How can a protein grip a surface where acidic and basic side chains sit among leucines and phenylalanines? Burying a charge costs it its water, so a binder must supply polar partners while also covering the greasy patches. The site here, mostly helix with some loop, belongs to a putative pterin-4-alpha-carbinolamine dehydratase from Methanobacteriaceae, and the binder is an antibody Fv. All structures and binding effects below are computed, and none is measured.

Target sequence: MSLPQLLSQKEIEQNSSQLDNWSVLENRYLVSVFEFPDFVNALEFTVKVGLVAEEMQHHPEINLSWGKVALEITTDDMGGLTELDFLFALKVNKLFE

Starting design: VH: EVQLQQSGAELVKPGASVKLSCTASGFTITTRSIHWVKQRPEQGLEWIGRIRLRLNSIKYDPKFQGKATITADTSSNSAYLQLSSLTSEDTAVYYCSRGNVLYDEDYWGQGTLVTVSA VL: DIQMTQSPSSLSASLGGKVTITCKASQDIYNELAWYQHKPGKGPRLLIHYADKLQPGIPSRFSGSGSGRDYSFSISNLEPEDIATYYCLQDYYTSTFGGGTKLEIK

Backbone model:
């Protein structure tokens, strides 16, 4: 798999406008918070997110707490956002299809 | 048992509007997306849009922006497709379907025929 | 918006044979592609998702492959029940059907 390329400001804006439920932070991170009725539902979601990350070999920071999962992703090797970050966010959203 | 029950056939005049319904049973529409698809004879399938209530998101194919409006009512567990400014090009069968998560079974409504005739 | 070019628009093949249908996307869609079967008087039926994942209950003679912009769908050991129109659907941010392929069996 070839290395992803750093997205331009315009490309970030274009992808962000199409992506539901995620915010761009500092032109460097994609962040989102998912809420659940209890800890068990949040944990189950966390496991599914982890499987997406492993399939892609691209991993977020995951913060799991009672009824809440906060996600943050970036492409550290490139120092910013790439297509892989947006693809990850899209796949996480599709866990709710 | 998961089912999507659609409203009955419509015969409408050009220029009018119509609102089609899709009522879910066996699941709650707040947990899954609902998609709308147009089918015209000899012209194939066209994706109109979807509503994903869990993420407070509605998306449309650009060809249907301004033509179609997708809404939902959680109290009736129903999604709706409103078509405005009807023309003969809107004569079609309209399907609702549930979004597919991982390897879930595929669920579609029975379809609603809309006929636009002067 | 993403456009899908599906080829061919129609096919005729013999029982027991094999057919292949292709879809090309106007941009990379990262395997967010499904294949549907549609018969007159019925709703569409999902056969394959994520380019190559067979849906539960779908016979293994149906298969999909591809990546990037280029995707293929094949039916081997054709049976009379396979007479239908087949569609690809891209599902990246929004969705777009291909133009469809009408399959007839001689």

Numbering is sequential along each chain. H: marks the heavy chain, L: marks the light chain, and residues without a prefix are the target's. Each trial builds on the best design so far and is compared with it.

Q: Trial 1 changes H:serine 33 to aspartate, L:tyrosine 30 to serine and L:tyrosine 92 to phenylalanine. The serine hydrogen-bonds to Glu97, both tyrosines lie against Leu87, and L:Tyr92 also reaches Leu90. What happens?

A: The combination is predicted to weaken binding greatly, and the complex cannot be modelled reliably. An acid beside Glu97 and less cover for Leu87 are both possible causes.

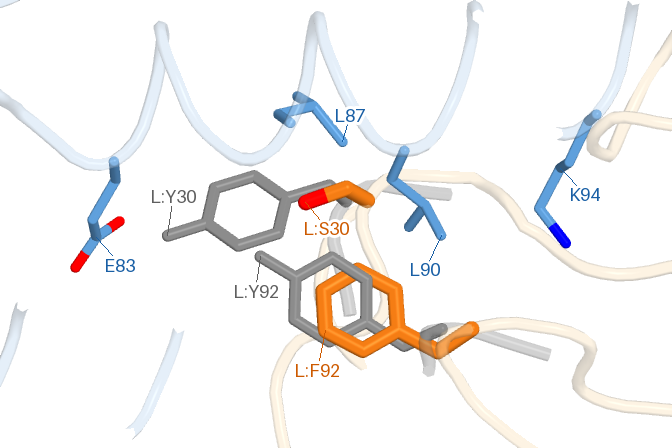
L:tyrosine 92 to phenylalanine and L:tyrosine 30 to serine near Leu87 and Leu90, with old side chains gray, new ones orange and target residues blue. Here and below, any dashes link polar atoms that lie close in one sampled model; the discussion ignores those that don't recur across predictions.

Q: Trial 2 changes H:arginine 32 to alanine, H:serine 33 to valine and H:asparagine 100 to glutamine. The first two hydrogen-bond to Glu97, which the asparagine only grazes. How does it fare?

A: It comes out far behind in the prediction, with its placement uncertain. Altering three neighbors of Glu97 may leave that acid short of partners.

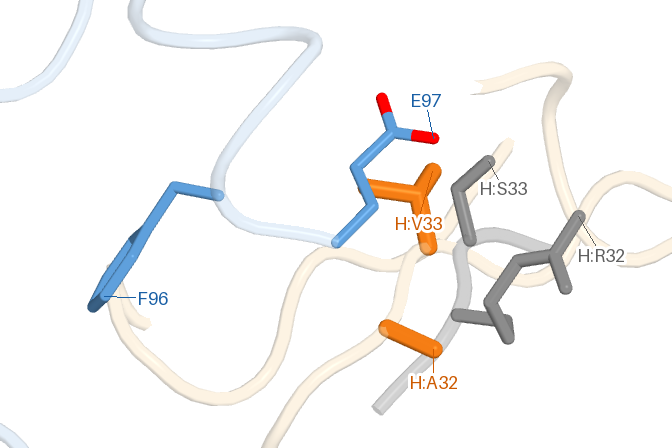
H:serine 33 to valine and H:arginine 32 to alanine beside Phe96 and Glu97.

Q: Trial 3 changes H:leucine 55 to threonine, L:glutamate 32 to tyrosine and L:aspartate 91 to lysine. The leucine rests on Asn21, Asn93 and Phe96. Both acids pair with Lys94, and the glutamate also with Lys91. What follows?

A: Predicted binding weakens sharply, and no dependable arrangement emerges. Lys94 loses two countercharges and may face a repelling lysine.

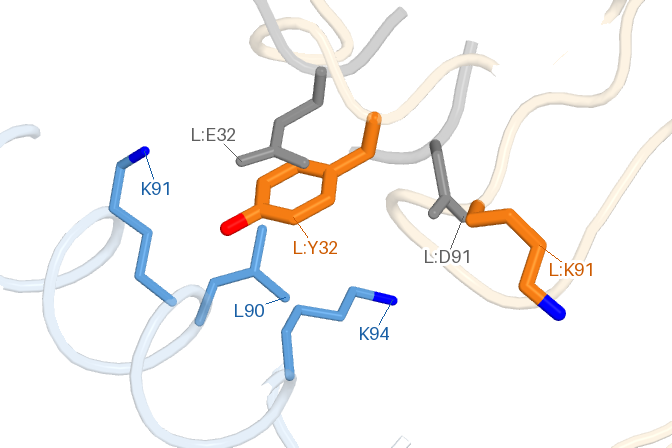
L:glutamate 32 to tyrosine and L:aspartate 91 to lysine near Lys91 and Lys94.

Q: Trial 4 changes L:aspartate 91 to glycine and L:tyrosine 93 to isoleucine. The aspartate holds Lys94, while the tyrosine hydrogen-bonds to Asn15 and covers Gln18, Leu19 and Leu90. What is the effect?

A: The pair is predicted to weaken binding, again without a trustworthy model. Neither new side chain can supply the old polar interaction, which may explain the loss.

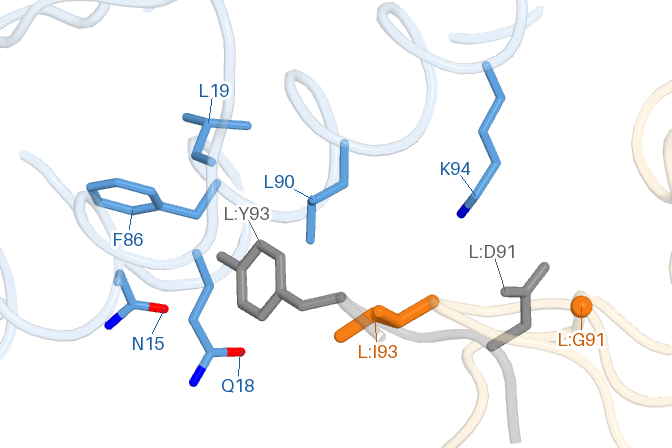
L:tyrosine 93 to isoleucine and L:aspartate 91 to glycine with Asn15, Gln18, Leu90 and Lys94.

Q: Trial 5 changes H:arginine 52 to tyrosine and H:lysine 59 to serine. They form salt bridges with Glu97 and Asp20 respectively, and the lysine also bonds to the Gln18 backbone. Where does this land?

A: Far behind in the prediction, with the binding geometry unresolved. The target's two acids probably need the positive charge removed here.

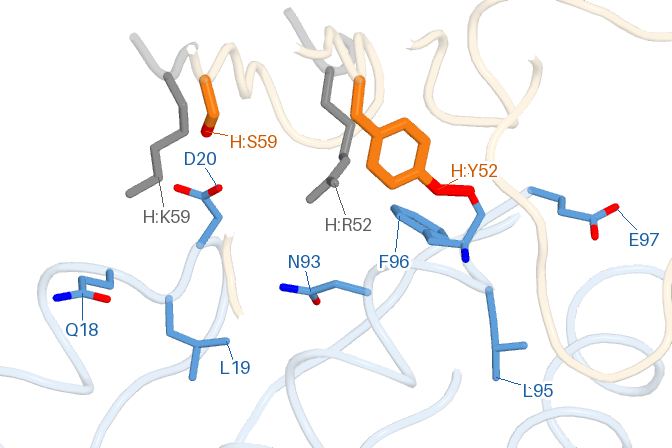
H:arginine 52 to tyrosine and H:lysine 59 to serine near Gln18, Asp20 and Glu97.

Q: Trial 6 changes H:serine 33 to alanine, H:leucine 55 to methionine and L:glutamate 32 to leucine. At stake are the serine's bond to Glu97, the leucine's packing around Phe96, and the glutamate's bridges to Lys91 and Lys94. What happens?

A: The set is predicted to strengthen binding, and all three substitutions carry forward. H:Ala33 sits against Glu97 and makes a backbone hydrogen bond with Phe96. H:Met55 keeps the leucine's contacts and adds Asp20, while L:Leu32 lies on Leu90 and Lys94. Lysine has a long hydrocarbon stem, so nonpolar packing may repay the lost salt bridges, though no substitution can take sole credit.

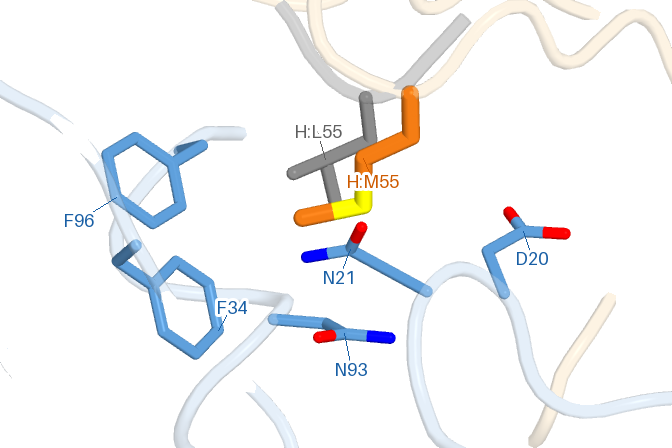
H:leucine 55 to methionine among Asp20, Asn21, Asn93 and Phe96.

Q: Trial 7 changes H:histidine 35 to valine, H:serine 57 to aspartate and L:tyrosine 30 to phenylalanine. The first two hydrogen-bond to Glu97 and Asp20 respectively, and the tyrosine contacts Leu87. How does it do?

A: The prediction puts it far behind and cannot place it with confidence. Repulsion between H:Asp57 and Asp20 is one plausible cause.

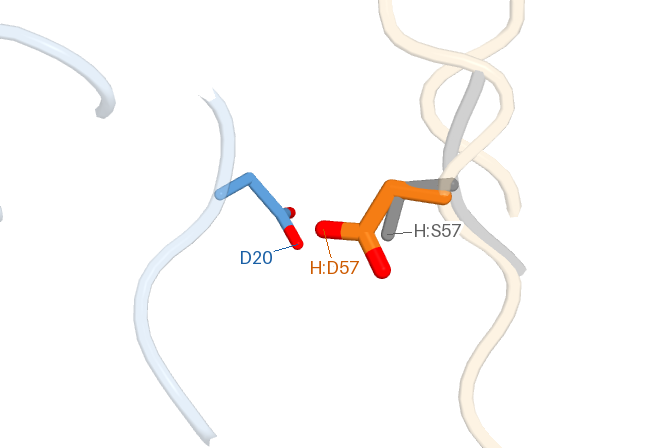
H:serine 57 to aspartate beside Asp20, with the variant overlaid on the earlier design's pose.

Q: Trial 8 changes H:arginine 54 to phenylalanine, H:glycine 99 to asparagine and L:leucine 32 to tyrosine. The arginine bonds to the Glu35 backbone and leans on Phe96, the glycine skims Glu97, and the leucine meets Leu90 and Lys94. What results?

A: Together they are predicted to weaken binding. H:Phe54 joins Phe34, Phe36 and Phe96, and the other two keep similar contacts. H:Asn100 gains backbone bonds, but H:His35 loses Glu97 and L:Lys53 loses Glu55. The added aromatic packing apparently does not repay the polar contacts given up.

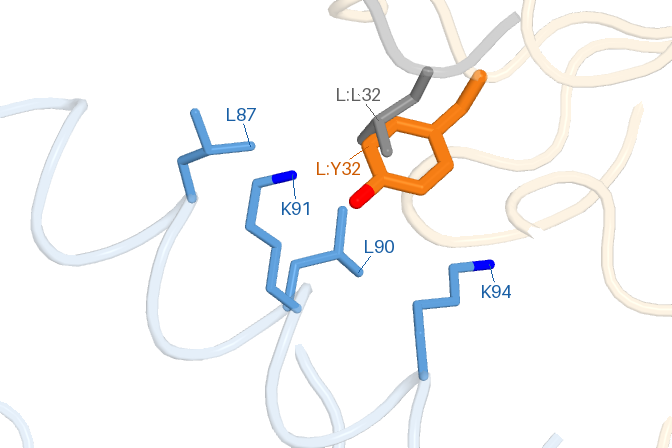
L:leucine 32 to tyrosine near Leu90 and Lys94.

Q: Trial 9 changes H:arginine 50 to serine, giving up a salt bridge with Asp20, and H:glycine 99, at the fringe of Glu97, to arginine. What is the effect?

A: This design comes out ahead in the prediction and becomes the best so far. Neither new side chain makes a firm target contact, so the gain may be indirect. H:Arg54 now bonds to the Phe96 backbone and H:Asn100 to that of Lys94, although the bonds from H:Ala33 and H:His35 disappear.

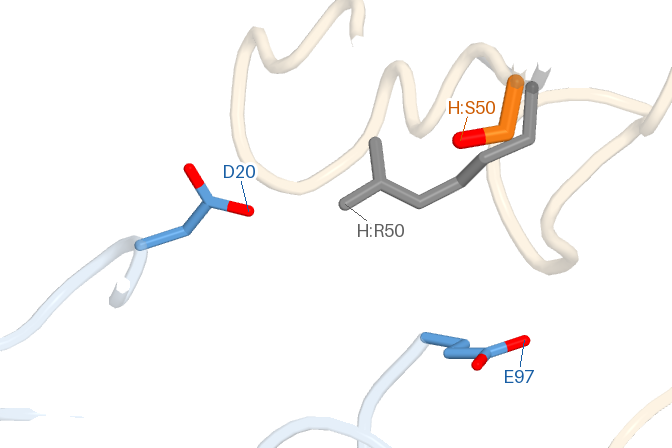
H:arginine 50 to serine with Asp20 and Glu97.

Q: Trial 10 returns H:serine 50 to arginine and H:arginine 99 to glycine, and changes H:tyrosine 103 to leucine. The first two have little hold on the target, while the tyrosine rests on Leu95. How does it compare?

A: It is predicted to strengthen binding further and is carried forward. H:Arg50 regains Asp20, H:Arg52 also pairs with that acid, and H:Asn100 settles against Lys94. Only H:Leu103 distinguishes this design from that of trial 6, so it earns the gain over that design. It merely brushes Lys94 and Leu95, and perhaps helps by letting its neighbors seat better.

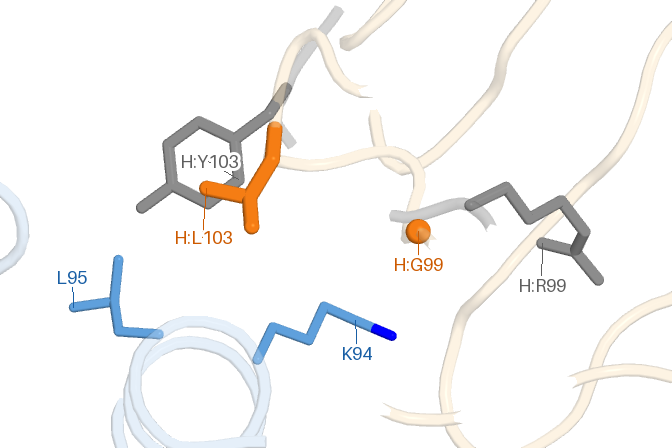
H:tyrosine 103 to leucine and H:arginine 99 to glycine near Lys94 and Leu95.

Q: Trial 11 changes H:arginine 54 to glutamine, H:glycine 99 to glutamate and L:leucine 32 to isoleucine. The arginine engages Phe96 and Glu97, the glycine hardly meets Glu97, and the leucine lies along Lys94. What follows?

A: A large weakening of binding is predicted. H:Glu99 pairs with Lys94, but H:Gln54 retains only packing with Phe96, and L:Ile32 shifts to Leu87 and Leu90. H:Arg32 loses its backbone bond to Glu97 and H:Lys59 its bridge to Asp20, losses that seem to outweigh the new ion pair.

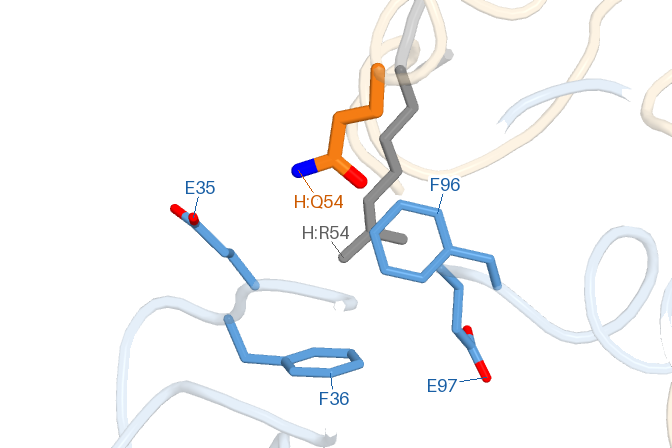
H:arginine 54 to glutamine near Glu35, Phe96 and Glu97.

Q: Trial 12 changes H:arginine 52 to lysine and L:tyrosine 30 to glycine. The arginine bridges Asp20 and Glu97, and the tyrosine bonds to Glu83 and covers Leu87. What happens?

A: Predicted binding is essentially unchanged, and the substitutions are not kept. H:Lys52 preserves both bridges, suggesting that charge is what matters there. L:Gly30 makes a backbone bond to Lys91, which L:Leu32 now touches too, perhaps offsetting the missing ring and other lost contacts.

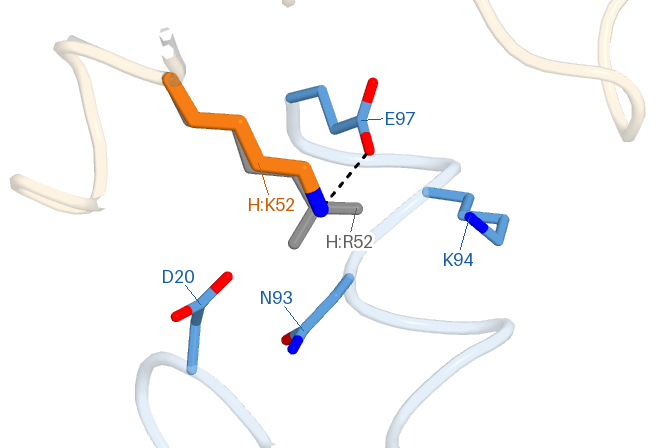
H:arginine 52 to lysine with Asp20, Lys94 and Glu97.

Q: Trial 13 changes H:alanine 33, which sits against Glu97, to histidine, and L:tyrosine 93, which bonds to Asn15, to phenylalanine. How does it fare?

A: It falls far behind in the prediction. H:His33 finds no lasting contact, and L:Phe93 keeps the ring's packing but loses the hydrogen bond. H:Arg32 trades its backbone bond to Glu97 for a salt bridge, and H:Arg52 lets go of Asp20. Crowding at H:33 and the missing hydroxyl could both contribute.

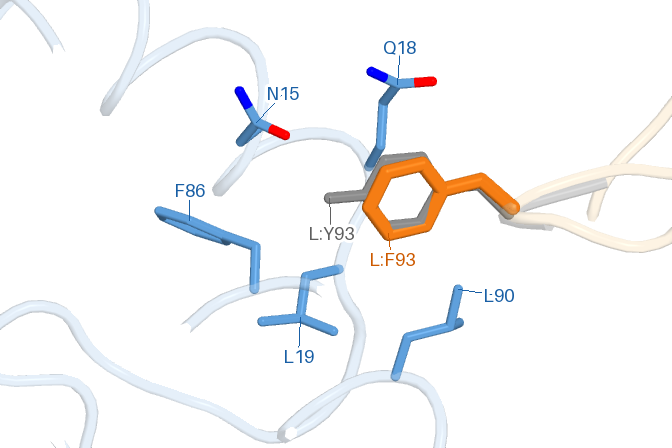
L:tyrosine 93 to phenylalanine with Asn15, Gln18, Leu19 and Leu90.

Q: Trial 14 changes H:arginine 54 to glycine, H:methionine 55 to phenylalanine and H:asparagine 100 to alanine. The first two lie against Phe96 and Glu97, and the asparagine bonds to Glu97 and the Lys94 backbone. What results?

A: Binding is predicted to weaken markedly. H:Phe55 reaches Phe34, but H:Gly54 and H:Ala100 offer almost nothing, and bridges to Asp20 break. Stripping hydrogen bonds from the end of the target chain probably loosens the wider network.

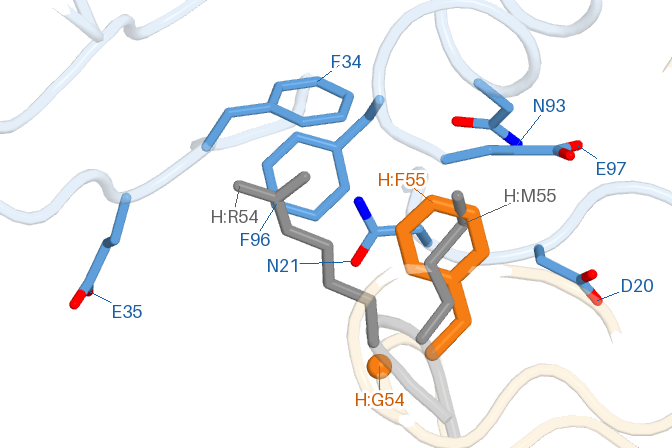
H:methionine 55 to phenylalanine and H:arginine 54 to glycine near Phe34, Phe96 and Glu97.

Q: Trial 15 changes H:alanine 33 to glycine, L:tyrosine 50 to leucine and L:aspartate 91 to isoleucine. The alanine touches Glu97, the tyrosine bonds to Glu55 and Lys91, and the aspartate pairs with Lys94. Where does this land?

A: The prediction places it far behind. H:Gly33 scarcely reaches Glu97, and L:Leu50 has no stable partner. L:Ile91 keeps the backbone bond to Lys94 and lies against it, but packing likely cannot replace the charge here.

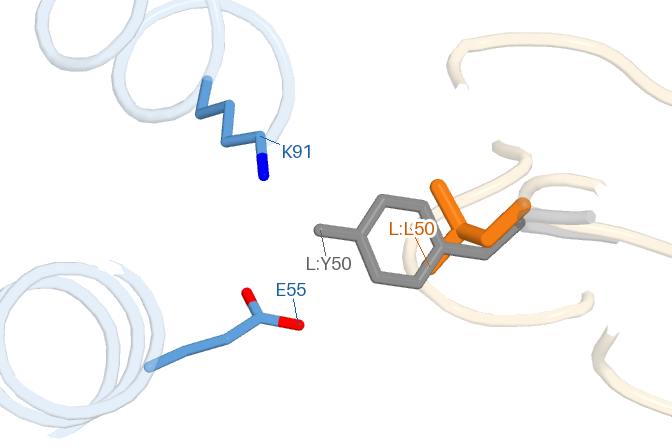
L:tyrosine 50 to leucine beside Glu55 and Lys91.

Q: Trial 16 changes H:asparagine 100 to aspartate, L:tyrosine 30 to phenylalanine and L:aspartate 91 to valine. The old residues make polar contacts with Lys94 and Glu97, with Glu83, and with Lys94, respectively. What is the effect?

A: These are predicted to weaken binding substantially. H:Asp100 sits near the like charge of Glu97, L:Phe30 keeps only Leu87, and L:Val91 keeps only the backbone bond. Repulsion and lost polar partners may add together.

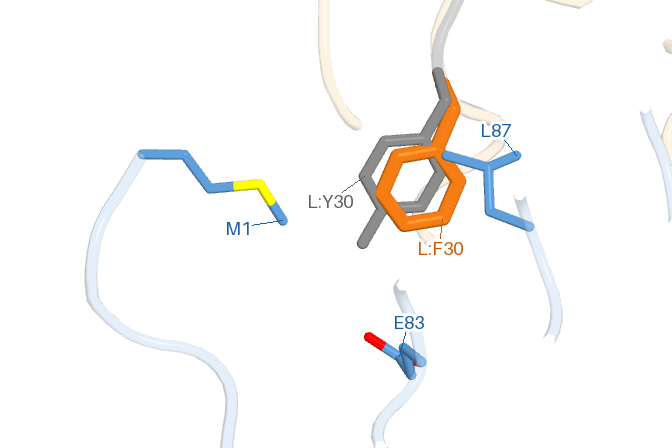
L:tyrosine 30 to phenylalanine near Glu83 and Leu87.

Q: Trial 17 changes H:threonine 31 to lysine, H:asparagine 100 to aspartate and L:tyrosine 92 to valine. The threonine grazes Phe96 and Glu97, the asparagine links Lys94 and Glu97, and the tyrosine covers Leu87 and Leu90. What follows?

A: The variant comes out behind in the prediction. H:Lys31 stays peripheral, and L:Val92 touches only Leu90. H:Asp100 pairs with Lys94 this time, but again makes no bond to Glu97. Asparagine may suit a position between opposite charges because its neutral amide can bond to both residues.

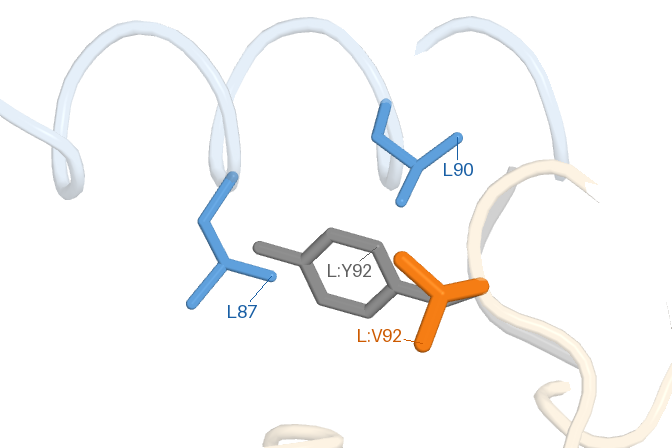
L:tyrosine 92 to valine beside Leu87 and Leu90.

The best design overall is that of trial 10. It is predicted to bind far more strongly than the start, with a confidently modelled interface, and carries H:serine 33 to alanine, H:leucine 55 to methionine, H:tyrosine 103 to leucine and L:glutamate 32 to leucine.

Final design: VH: EVQLQQSGAELVKPGASVKLSCTASGFTITTRAIHWVKQRPEQGLEWIGRIRLRMNSIKYDPKFQGKATITADTSSNSAYLQLSSLTSEDTAVYYCSRGNVLLDEDYWGQGTLVTVSA VL: DIQMTQSPSSLSASLGGKVTITCKASQDIYNLLAWYQHKPGKGPRLLIHYADKLQPGIPSRFSGSGSGRDYSFSISNLEPEDIATYYCLQDYYTSTFGGGTKLEIK

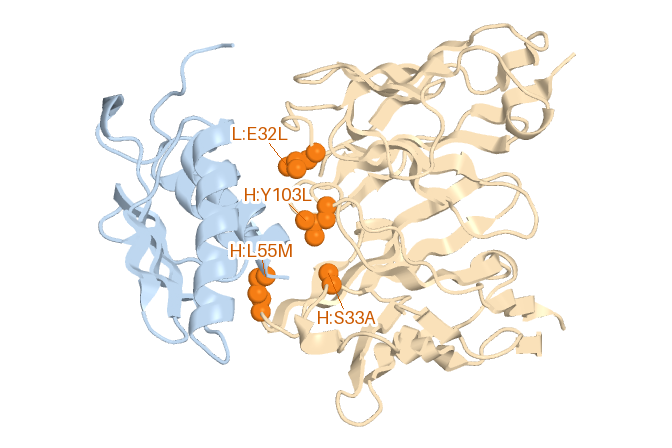
The whole final complex, with the target pale blue, the binder pale orange and side chains that differ from the start as orange spheres.

What does this target want from a binder? Because the substitutions come in groups, most preferences are inferred. The predictions favor positive charge facing Asp20 and Glu97, chiefly from H:52 and H:59, with H:Arg50 more negotiable. They favor H:Arg32 and H:Arg54 bonding to the backbone of Glu97 and Phe96, a small alanine at H:33 and a flexible methionine at H:55. Around Lys94 they favor a mixture: aspartate at L:91, neutral asparagine at H:100, and leucines at L:32 and H:103. Tyrosines suit L:50, L:92 and L:93, where rings cover the target's side chains and, at L:50 and L:93, hydroxyls add hydrogen bonds.

The predictions disfavor acids placed beside Asp20 or Glu97, bulk at H:33, removing the countercharge at L:91, and trading established hydrogen bonds for extra nonpolar contact at H:54.